# A nanobody against a DUF4325 domain

A binder at this site must suit two kinds of chemistry at once. Phenylalanines, prolines and aliphatic side chains offer surface for nonpolar packing, while among them lie charged and polar groups that are costly to bury without a partner. The site belongs to a DUF4325 domain-containing protein from Pseudomonadota, and the binder is a nanobody. All structures here are modelled, and each outcome comes from comparing predicted interfaces rather than from measurement.

Target sequence: MKSLIEINISKQFSREPAGRFPTDGPFCGEIFRKEFLIPALAQGERVVVILDGTEGYGSSFLDESFGGLVRNEGFNSEELHRRITIVSQEDESLSEEVWDYVDTAKPRAK

Starting nanobody: QVQLQESGGGLVQPGGSLRLSCAASGTTLPLFNMGWYRQAPGKERELVASIIASWITNYAESVEGRFTISRDNVKNTLYLQMNSLKPEDTAMYYCRDEPTDSWGQGTQVTVSS

This is the structural model for those sequences.
């Protein structure tokens, strides 16, 4: 297991992430969560996610990406705060928004 | 920082098959948005096939139904299965990591009788 894994959304995923589910398009929150966040959390002790460099973020994308970790993937908010760092220098409010989705999300029955 | 290396090219008769591989290094994450491109002598490089995630695929009209792009997340490897090859498919084939605009060095495919 690596000590740190870095994800750069604009350079590795999309400059125009949008939407919640694959029916909204390929650069949606569900795909980002499953293809990037889950593998990174499985392989690294800490994960840095860089939000800078995109054309912006919608609430659906951020909520499905990060809130979905709690709702659908079995993580809890305390663990995610320890393991994920959000870097958003262009818009510092995005980090706050991400953590609000994580902190208010509730696990879904499986 | 992604390093890409193609392999699997060669000489094949018309109607034959080849499977190209693109191995990635310098990354710890799965290949997400990838493409296969080709360039014949005297022509521009053209997109042949693309894949997003494991299942969102697109193909150039000239190869649809004959070529299949796929990805192995465990091996971090991109594939292009090429069936029913034609002389017109003769080209240098490249894989590309779309978000980083990173290219491999290419593998030659030659289809001739």
């Amino acid at each position: 297991m690596k000590s740190l894994i870095e994800i750069n959304i604009s350079k590795q995923f999309s400059r125009e992430p949008a939407g919640r589910f694959p029916t909204d398009g390929p650069f949606c929150g569900e795909i980002f969560r499953k293809e990037f966040l889950i593998p990174a959390l499985a392989q690294g002790e800490r994960v840095v996610v860089i939000l800078d460099g995109t054309e912006g973020y919608g609430s659906s994308f951020l909520d499905e990406s990060f809130g979905g970790l709690v709702r659908n993937e079995g993580f809890n908010s305390e663990e995610l705060h320890r393991r994920i760092t959000i870097v958003s220098q262009e818009d510092e409010s995005l980090s706050e928004e991400v953590w609000d989705y994580v902190d208010t999300a509730k696990p879904r029955a499986k | 920082q992604v390093q890409l290396q193609e392999s699997g090219g060669g000489l094949v008769q018309p109607g034959g098959s080849l499977r190209l591989s693109c191995a990635a290094s310098g990354t710890t994450l799965p290949l997400f948005n990838m493409g296969w491109y080709r360039q014949a002598p005297g022509k521009e490089r053209e997109l042949v096939a693309s894949i997003i995630a494991s299942w969102i695929t697109n193909y150039a009209e000239s190869v649809e139904g004959r070529f299949t792009i796929s990805r192995d997340n465990v091996k971090n490897t991109l594939y292009l299965q090429m069936n029913s090859l034609k002389p017109e498919d003769t080209a240098m084939y490249y894989c590309r990591d779309e978000p980083t605009d990173s290219w491999g060095q290419g593998t030659q495919v030659t289809v001739s009788s």

Residues are numbered sequentially along each chain, not by an antibody scheme. Every swap is made in the nanobody, and each step starts from the running best and is compared with it.

In the starting model, the nanobody's CDR1 lies against helices of the target, with its F32 among the target's F13, F27, I31, E35 and F36. CDR2 reaches the target's P22 and the loop bearing P26 and F27. In CDR3, P99 meets the target's Q12, and framework residue R71 forms a salt bridge with the target's E35.

## The target's F27 and the rim of the site

The first step, N33Y in CDR1, strengthens predicted binding and becomes the running best. The asparagine only grazes the target's F27, whereas the tyrosine packs against it, plausibly because a ring offers the phenylalanine a broader surface. Elsewhere, the nanobody's L29 gains the target's I7 and P39, while its P30 and W55 lose contact with the target's P39 and I31, respectively.

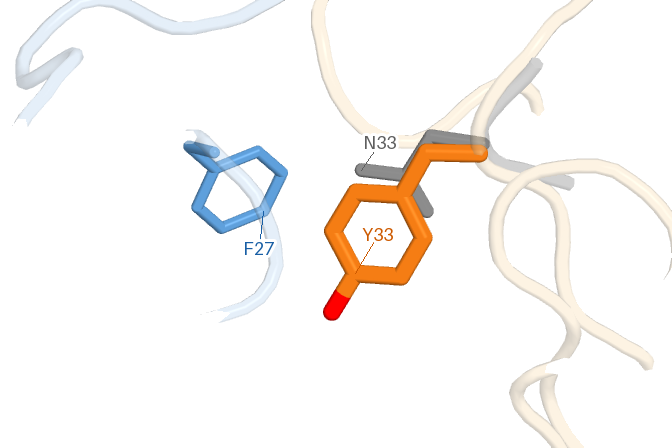
N33Y beside the target's F27, with the old side chain in gray, the new one in orange and target residues in blue. Dashes in these pictures mark polar contacts in a single prediction; only those that persist from model to model count as bonds in the text.

Together, I56S in CDR2 and T100I in CDR3 score far above the running best, and both are kept. The serine gives up the isoleucine's faint contact with the target's P26 and I31, and position 100 only brushes the target's K11 before and after. These local changes explain little. Farther away, the nanobody's T28 gains a backbone hydrogen bond to the target's Q43, W55 gains a hydrogen bond to the backbone of the target's P22, and P30 returns to the target's P39. The nanobody may be settling differently, but neither swap can be credited alone.

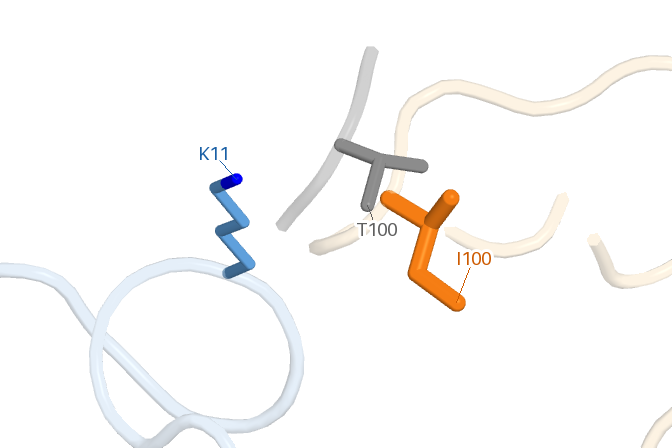
T100I and the target's K11.

## CDR1 and the helical face

With L29Q and P30L in CDR1, predicted binding is much weaker. The original leucine rests on the target's F36 and A40 and the proline on P39, but the variant cannot be placed reliably on the target. Either lost packing or a change in loop shape could be responsible.

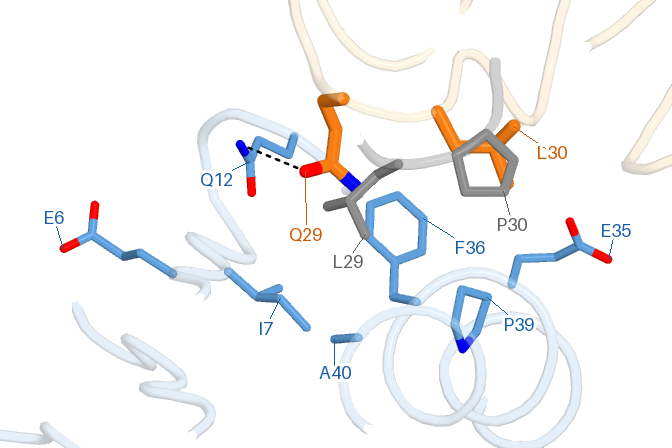
L29Q and P30L near the target's I7, F36, P39 and A40.

The pair F32W in CDR1 and W55L in CDR2 also scores far below the running best, and its binding mode is uncertain. The phenylalanine is closely surrounded by target side chains, so a larger ring may not fit. The tryptophan at 55 covers the target's P22, G25, P26 and I31, which a leucine may be too small to span.

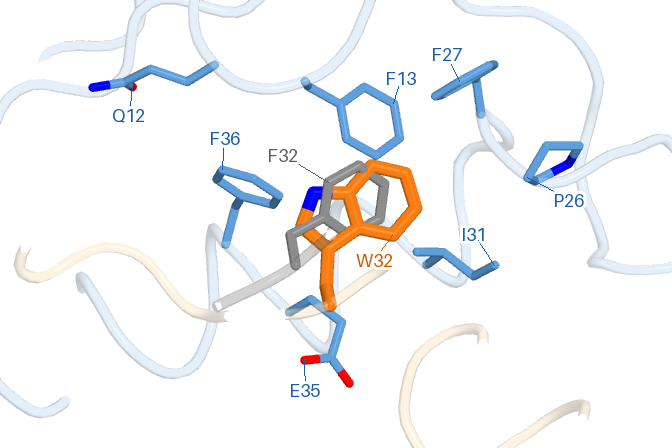
F32W among the target's F13, F27, I31, E35 and F36.

Combining L31I and F32H in CDR1 weakens predicted binding sharply and yields no dependable model of the complex. The nanobody's L31 has no lasting target contact, so suspicion falls on the histidine, a polar ring in a mostly nonpolar pocket. An effect of the isoleucine on the loop cannot be excluded.

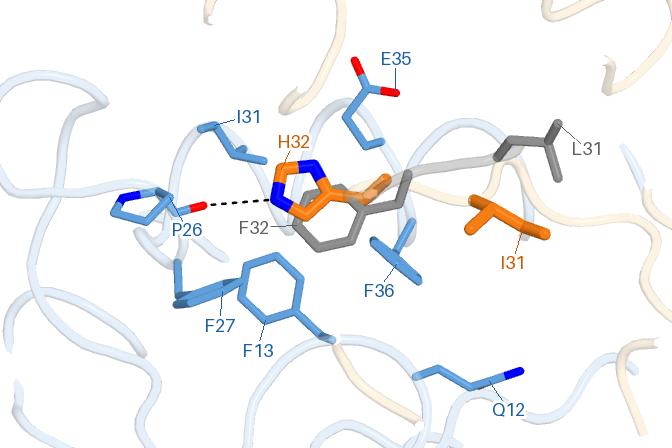
F32H and L31I near the target's F13, F27, I31 and F36.

F32R, made with A53E in CDR2, falls far below the running best, with no clear placement. The arginine would bring charge into the phenylalanine's pocket, and the glutamate replaces an alanine that lies against the target's E35, where like charges could repel.

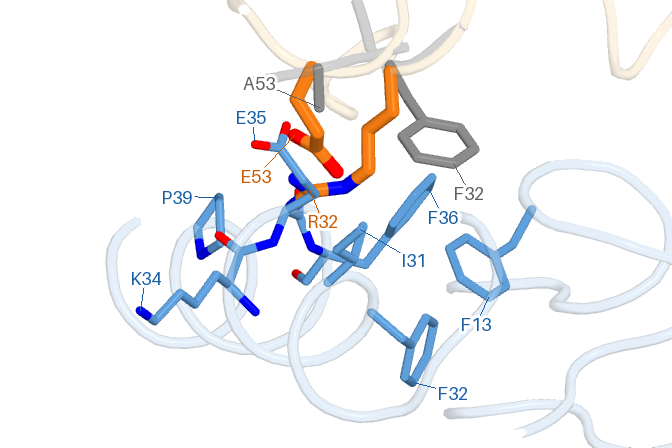
F32R and A53E, laid onto the earlier design's pose, near the target's F13, I31, E35 and F36.

On its own, Y33E makes predicted binding much weaker and leaves the nanobody's position unresolved. A carboxylate probably makes a poor substitute for the tyrosine ring against the target's F27.

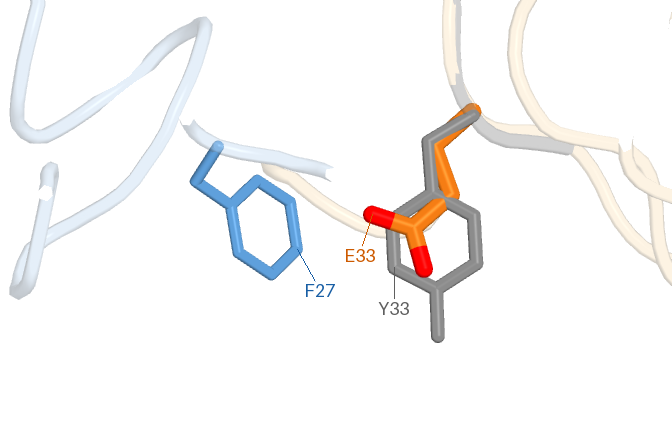
Y33E, laid onto the earlier design's pose, beside the target's F27.

## The proline-rich loop and the neighbouring helix

The single swap W55T scores far below the running best. The tryptophan packs across the target's P22, G25, P26 and I31 and hydrogen-bonds to the P22 backbone, while the threonine keeps no consistent contact. It appears too short to reach this patch.

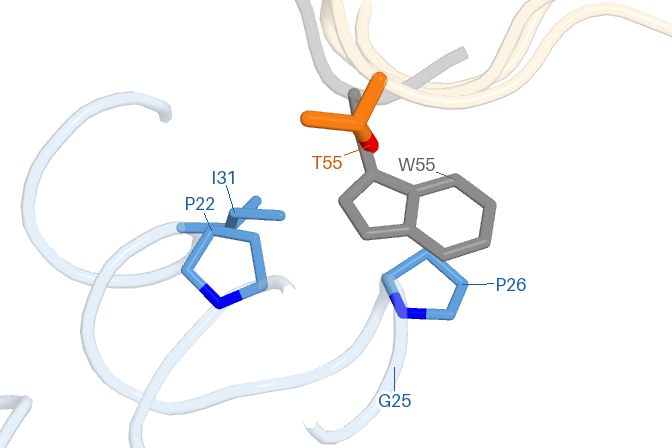
W55T with the target's P22, G25, P26 and I31.

Predicted binding is also much weaker after L29I. The isoleucine retains the leucine's contact with the target's F36 but loses A40. Since the two residues are isomers, shape is the likely cause: branching next to the backbone may suit this position poorly.

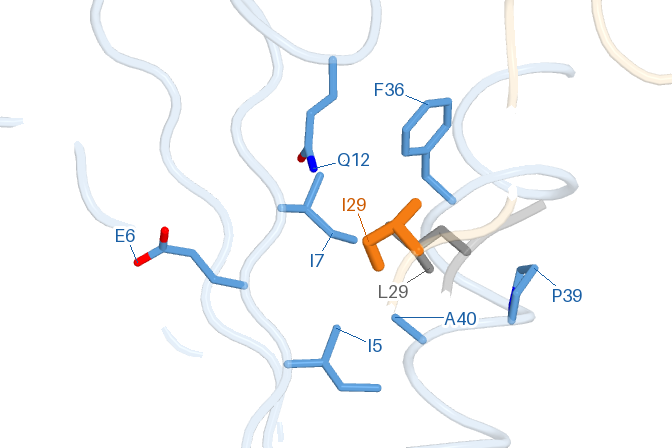
L29I near the target's I7, F36 and A40.

Y33L with S56L ranks well below the running best, by a large margin, and gives no trustworthy arrangement of the chains. The first swap removes the ring that meets the target's F27, and the second adds bulk at a CDR2 position with no stable target contact. Their effects cannot be separated.

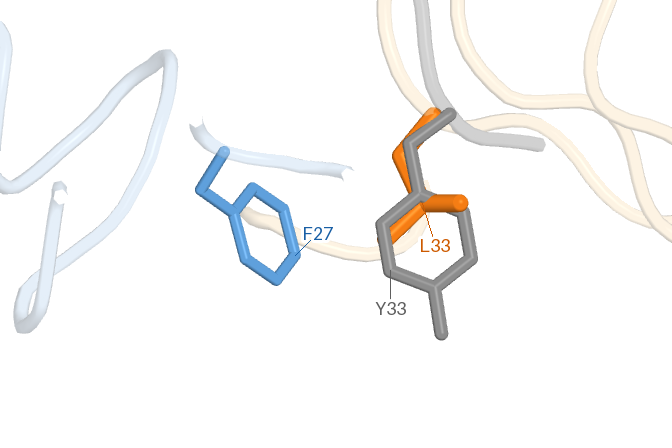
Y33L beside the target's F27.

For A53K, predicted binding is much weaker. The lysine keeps the alanine's packing on the target's E35 and adds a salt bridge to it, but the nanobody's T28, L29 and P30 lose the target's K2, F36 and P39, respectively. Making room for the long side chain seems to displace CDR1, at a cost the new charge pair does not repay.

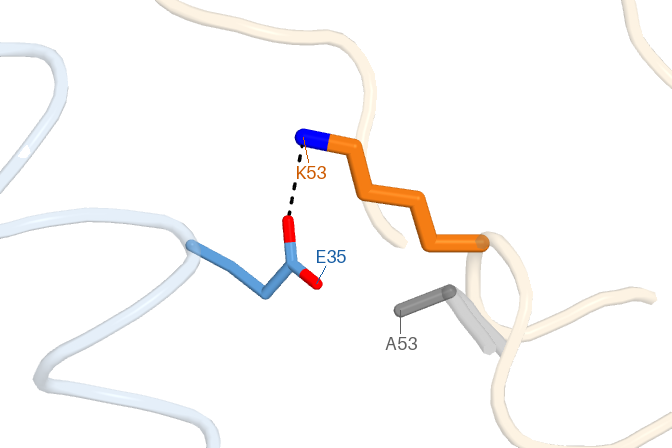
A53K and the target's E35.

W55F scores above the running best and replaces it. The phenylalanine packs on the same target residues as the tryptophan, P22, G25, P26 and I31, without the hydrogen bond to P22. The contacts do not explain the gain, but alongside W55T they suggest that an aromatic face matters more here than that bond.

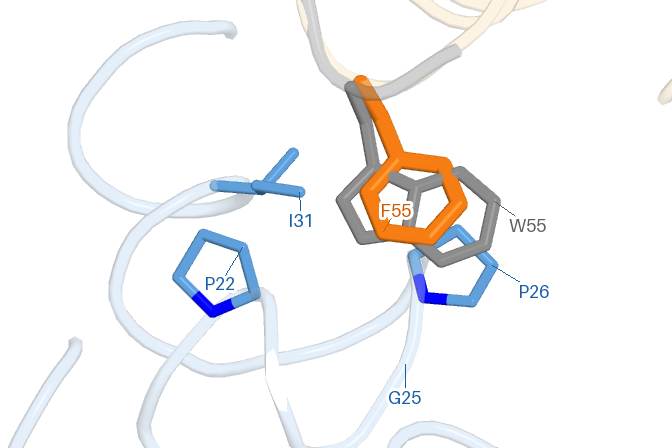
W55F against the target's P22, G25, P26 and I31.

In CDR2, I52W greatly weakens predicted binding, and the model finds no convincing placement. The isoleucine sits against the target's P26, where there may be too little room for an indole ring.

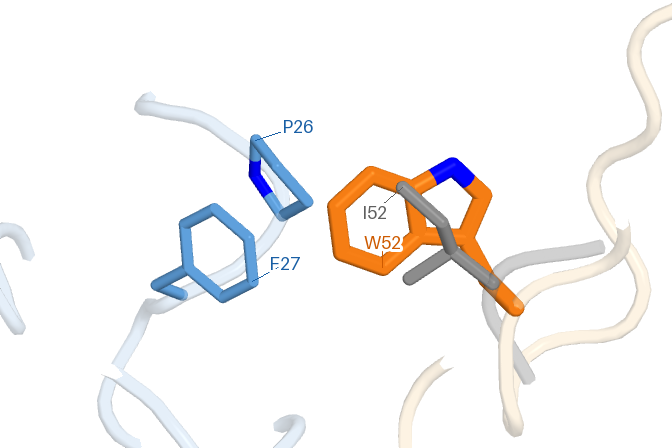
I52W, laid onto the earlier design's pose, near the target's P26 and F27.

## Around the target's F36 and P26

The swap L29D scores far below the running best and leaves the binding mode undefined. Aspartate would put a negative charge where the leucine meets the target's F36 and A40, and the nearby E35 may repel it.

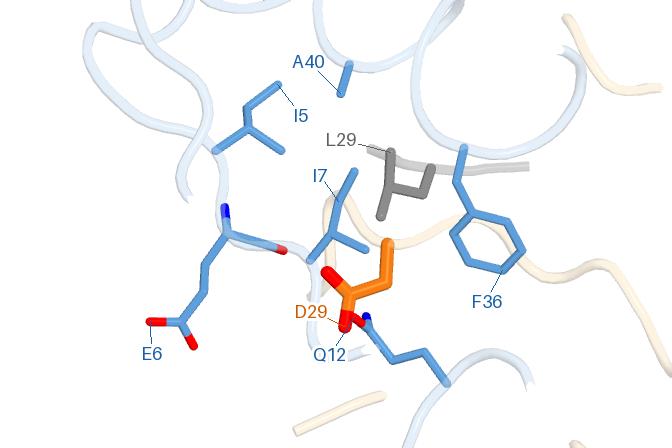
L29D, laid onto the earlier design's pose, near the target's I7, F36 and A40.

Predicted binding is much weaker with L29R and I52R together, again without a reliable model of the complex. Both swaps put long, charged side chains at nonpolar contacts, one with the target's F36 and A40 and the other with P26. Either could account for the loss.

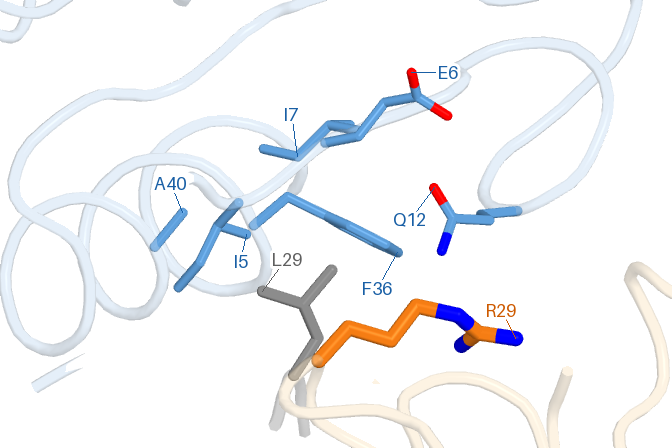
L29R, laid onto the earlier design's pose, near the target's I7, F36 and A40.

F32E combined with F55S drops far below the running best, and the nanobody has no settled position. The step removes one ring from the pocket lined by the target's F13, F27 and F36 and another from the patch around P22 and P26. Neither polar replacement is likely to restore that packing.

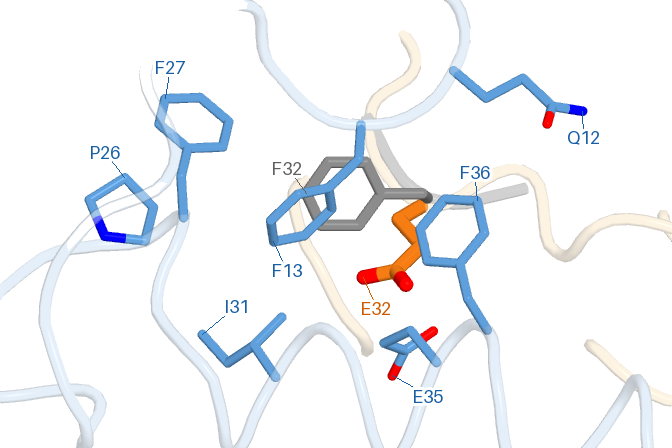
F32E, laid onto the earlier design's pose, among the target's F13, F27, I31, E35 and F36.

With T28V and L29N in CDR1, predicted binding is stronger, and both swaps are kept. The threonine touches the target's K2 and hydrogen-bonds to Q43, whereas the valine packs on I5, F36, P39 and A40. The asparagine keeps the leucine's contact with F36, gives up A40, and hydrogen-bonds to the side chain and backbone of the target's E35. The nanobody's P30 loses the target's P39. The valine appears to take over the nonpolar role, freeing position 29 for polar bonds, although neither swap is tested alone.

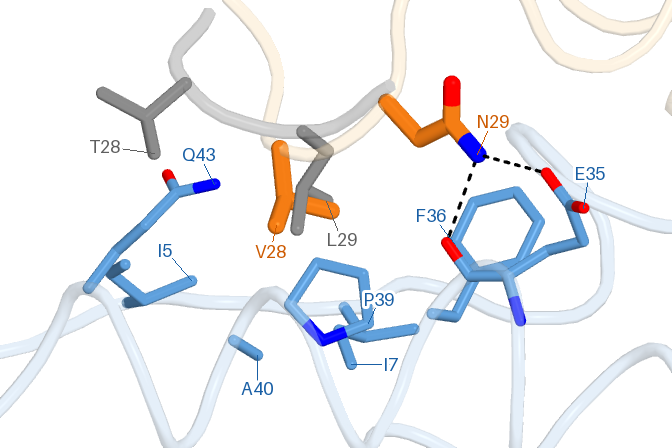
T28V and L29N with the target's I5, E35, F36, P39, A40 and Q43.

## The resulting interface

The best design overall carries T28V, L29N, N33Y, W55F, I56S and T100I. It scores far above the starting nanobody, and its interface is predicted with confidence.

Final nanobody: QVQLQESGGGLVQPGGSLRLSCAASGTVNPLFYMGWYRQAPGKERELVASIIASFSTNYAESVEGRFTISRDNVKNTLYLQMNSLKPEDTAMYYCRDEPIDSWGQGTQVTVSS

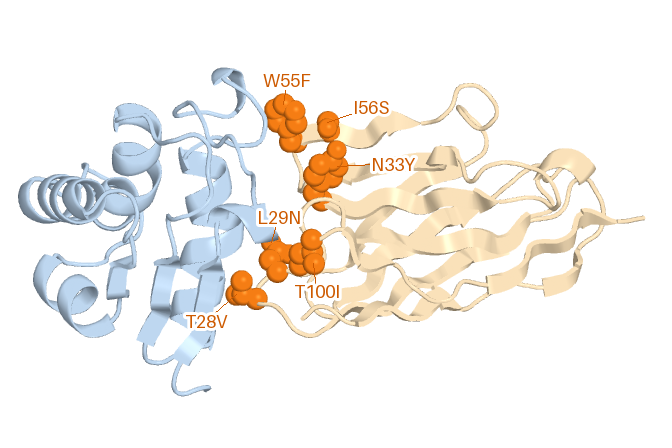
The final complex, with the target in pale blue, the nanobody in pale orange and side chains that differ from the start as orange spheres.

## What the target asks of a binder

The predictions favor three aromatic side chains on the nanobody: F32 in the pocket formed by the target's F13, F27, I31, E35 and F36, Y33 against F27, and F55 across P22, G25, P26 and I31. Every variant lacking F32 scores far lower, though each also carries a second swap.

Around these rings, the models favor compact residues, with I52 on the target's P26 and A53 against E35. At the helical face they prefer V28 for packing together with N29 for hydrogen bonding, while leucine serves at 29 when 28 is threonine. In the final model, the nanobody's R71 retains its salt bridge to the target's E35, P99 and I100 pack on Q12, and I100 forms a backbone-to-backbone hydrogen bond with K11.

The predictions argue against bulk at 52 or 53, a short side chain at 55, and isoleucine at 29. They also disfavor new charges within this interface: every variant that introduces one has much weaker predicted binding, even when it forms a salt bridge.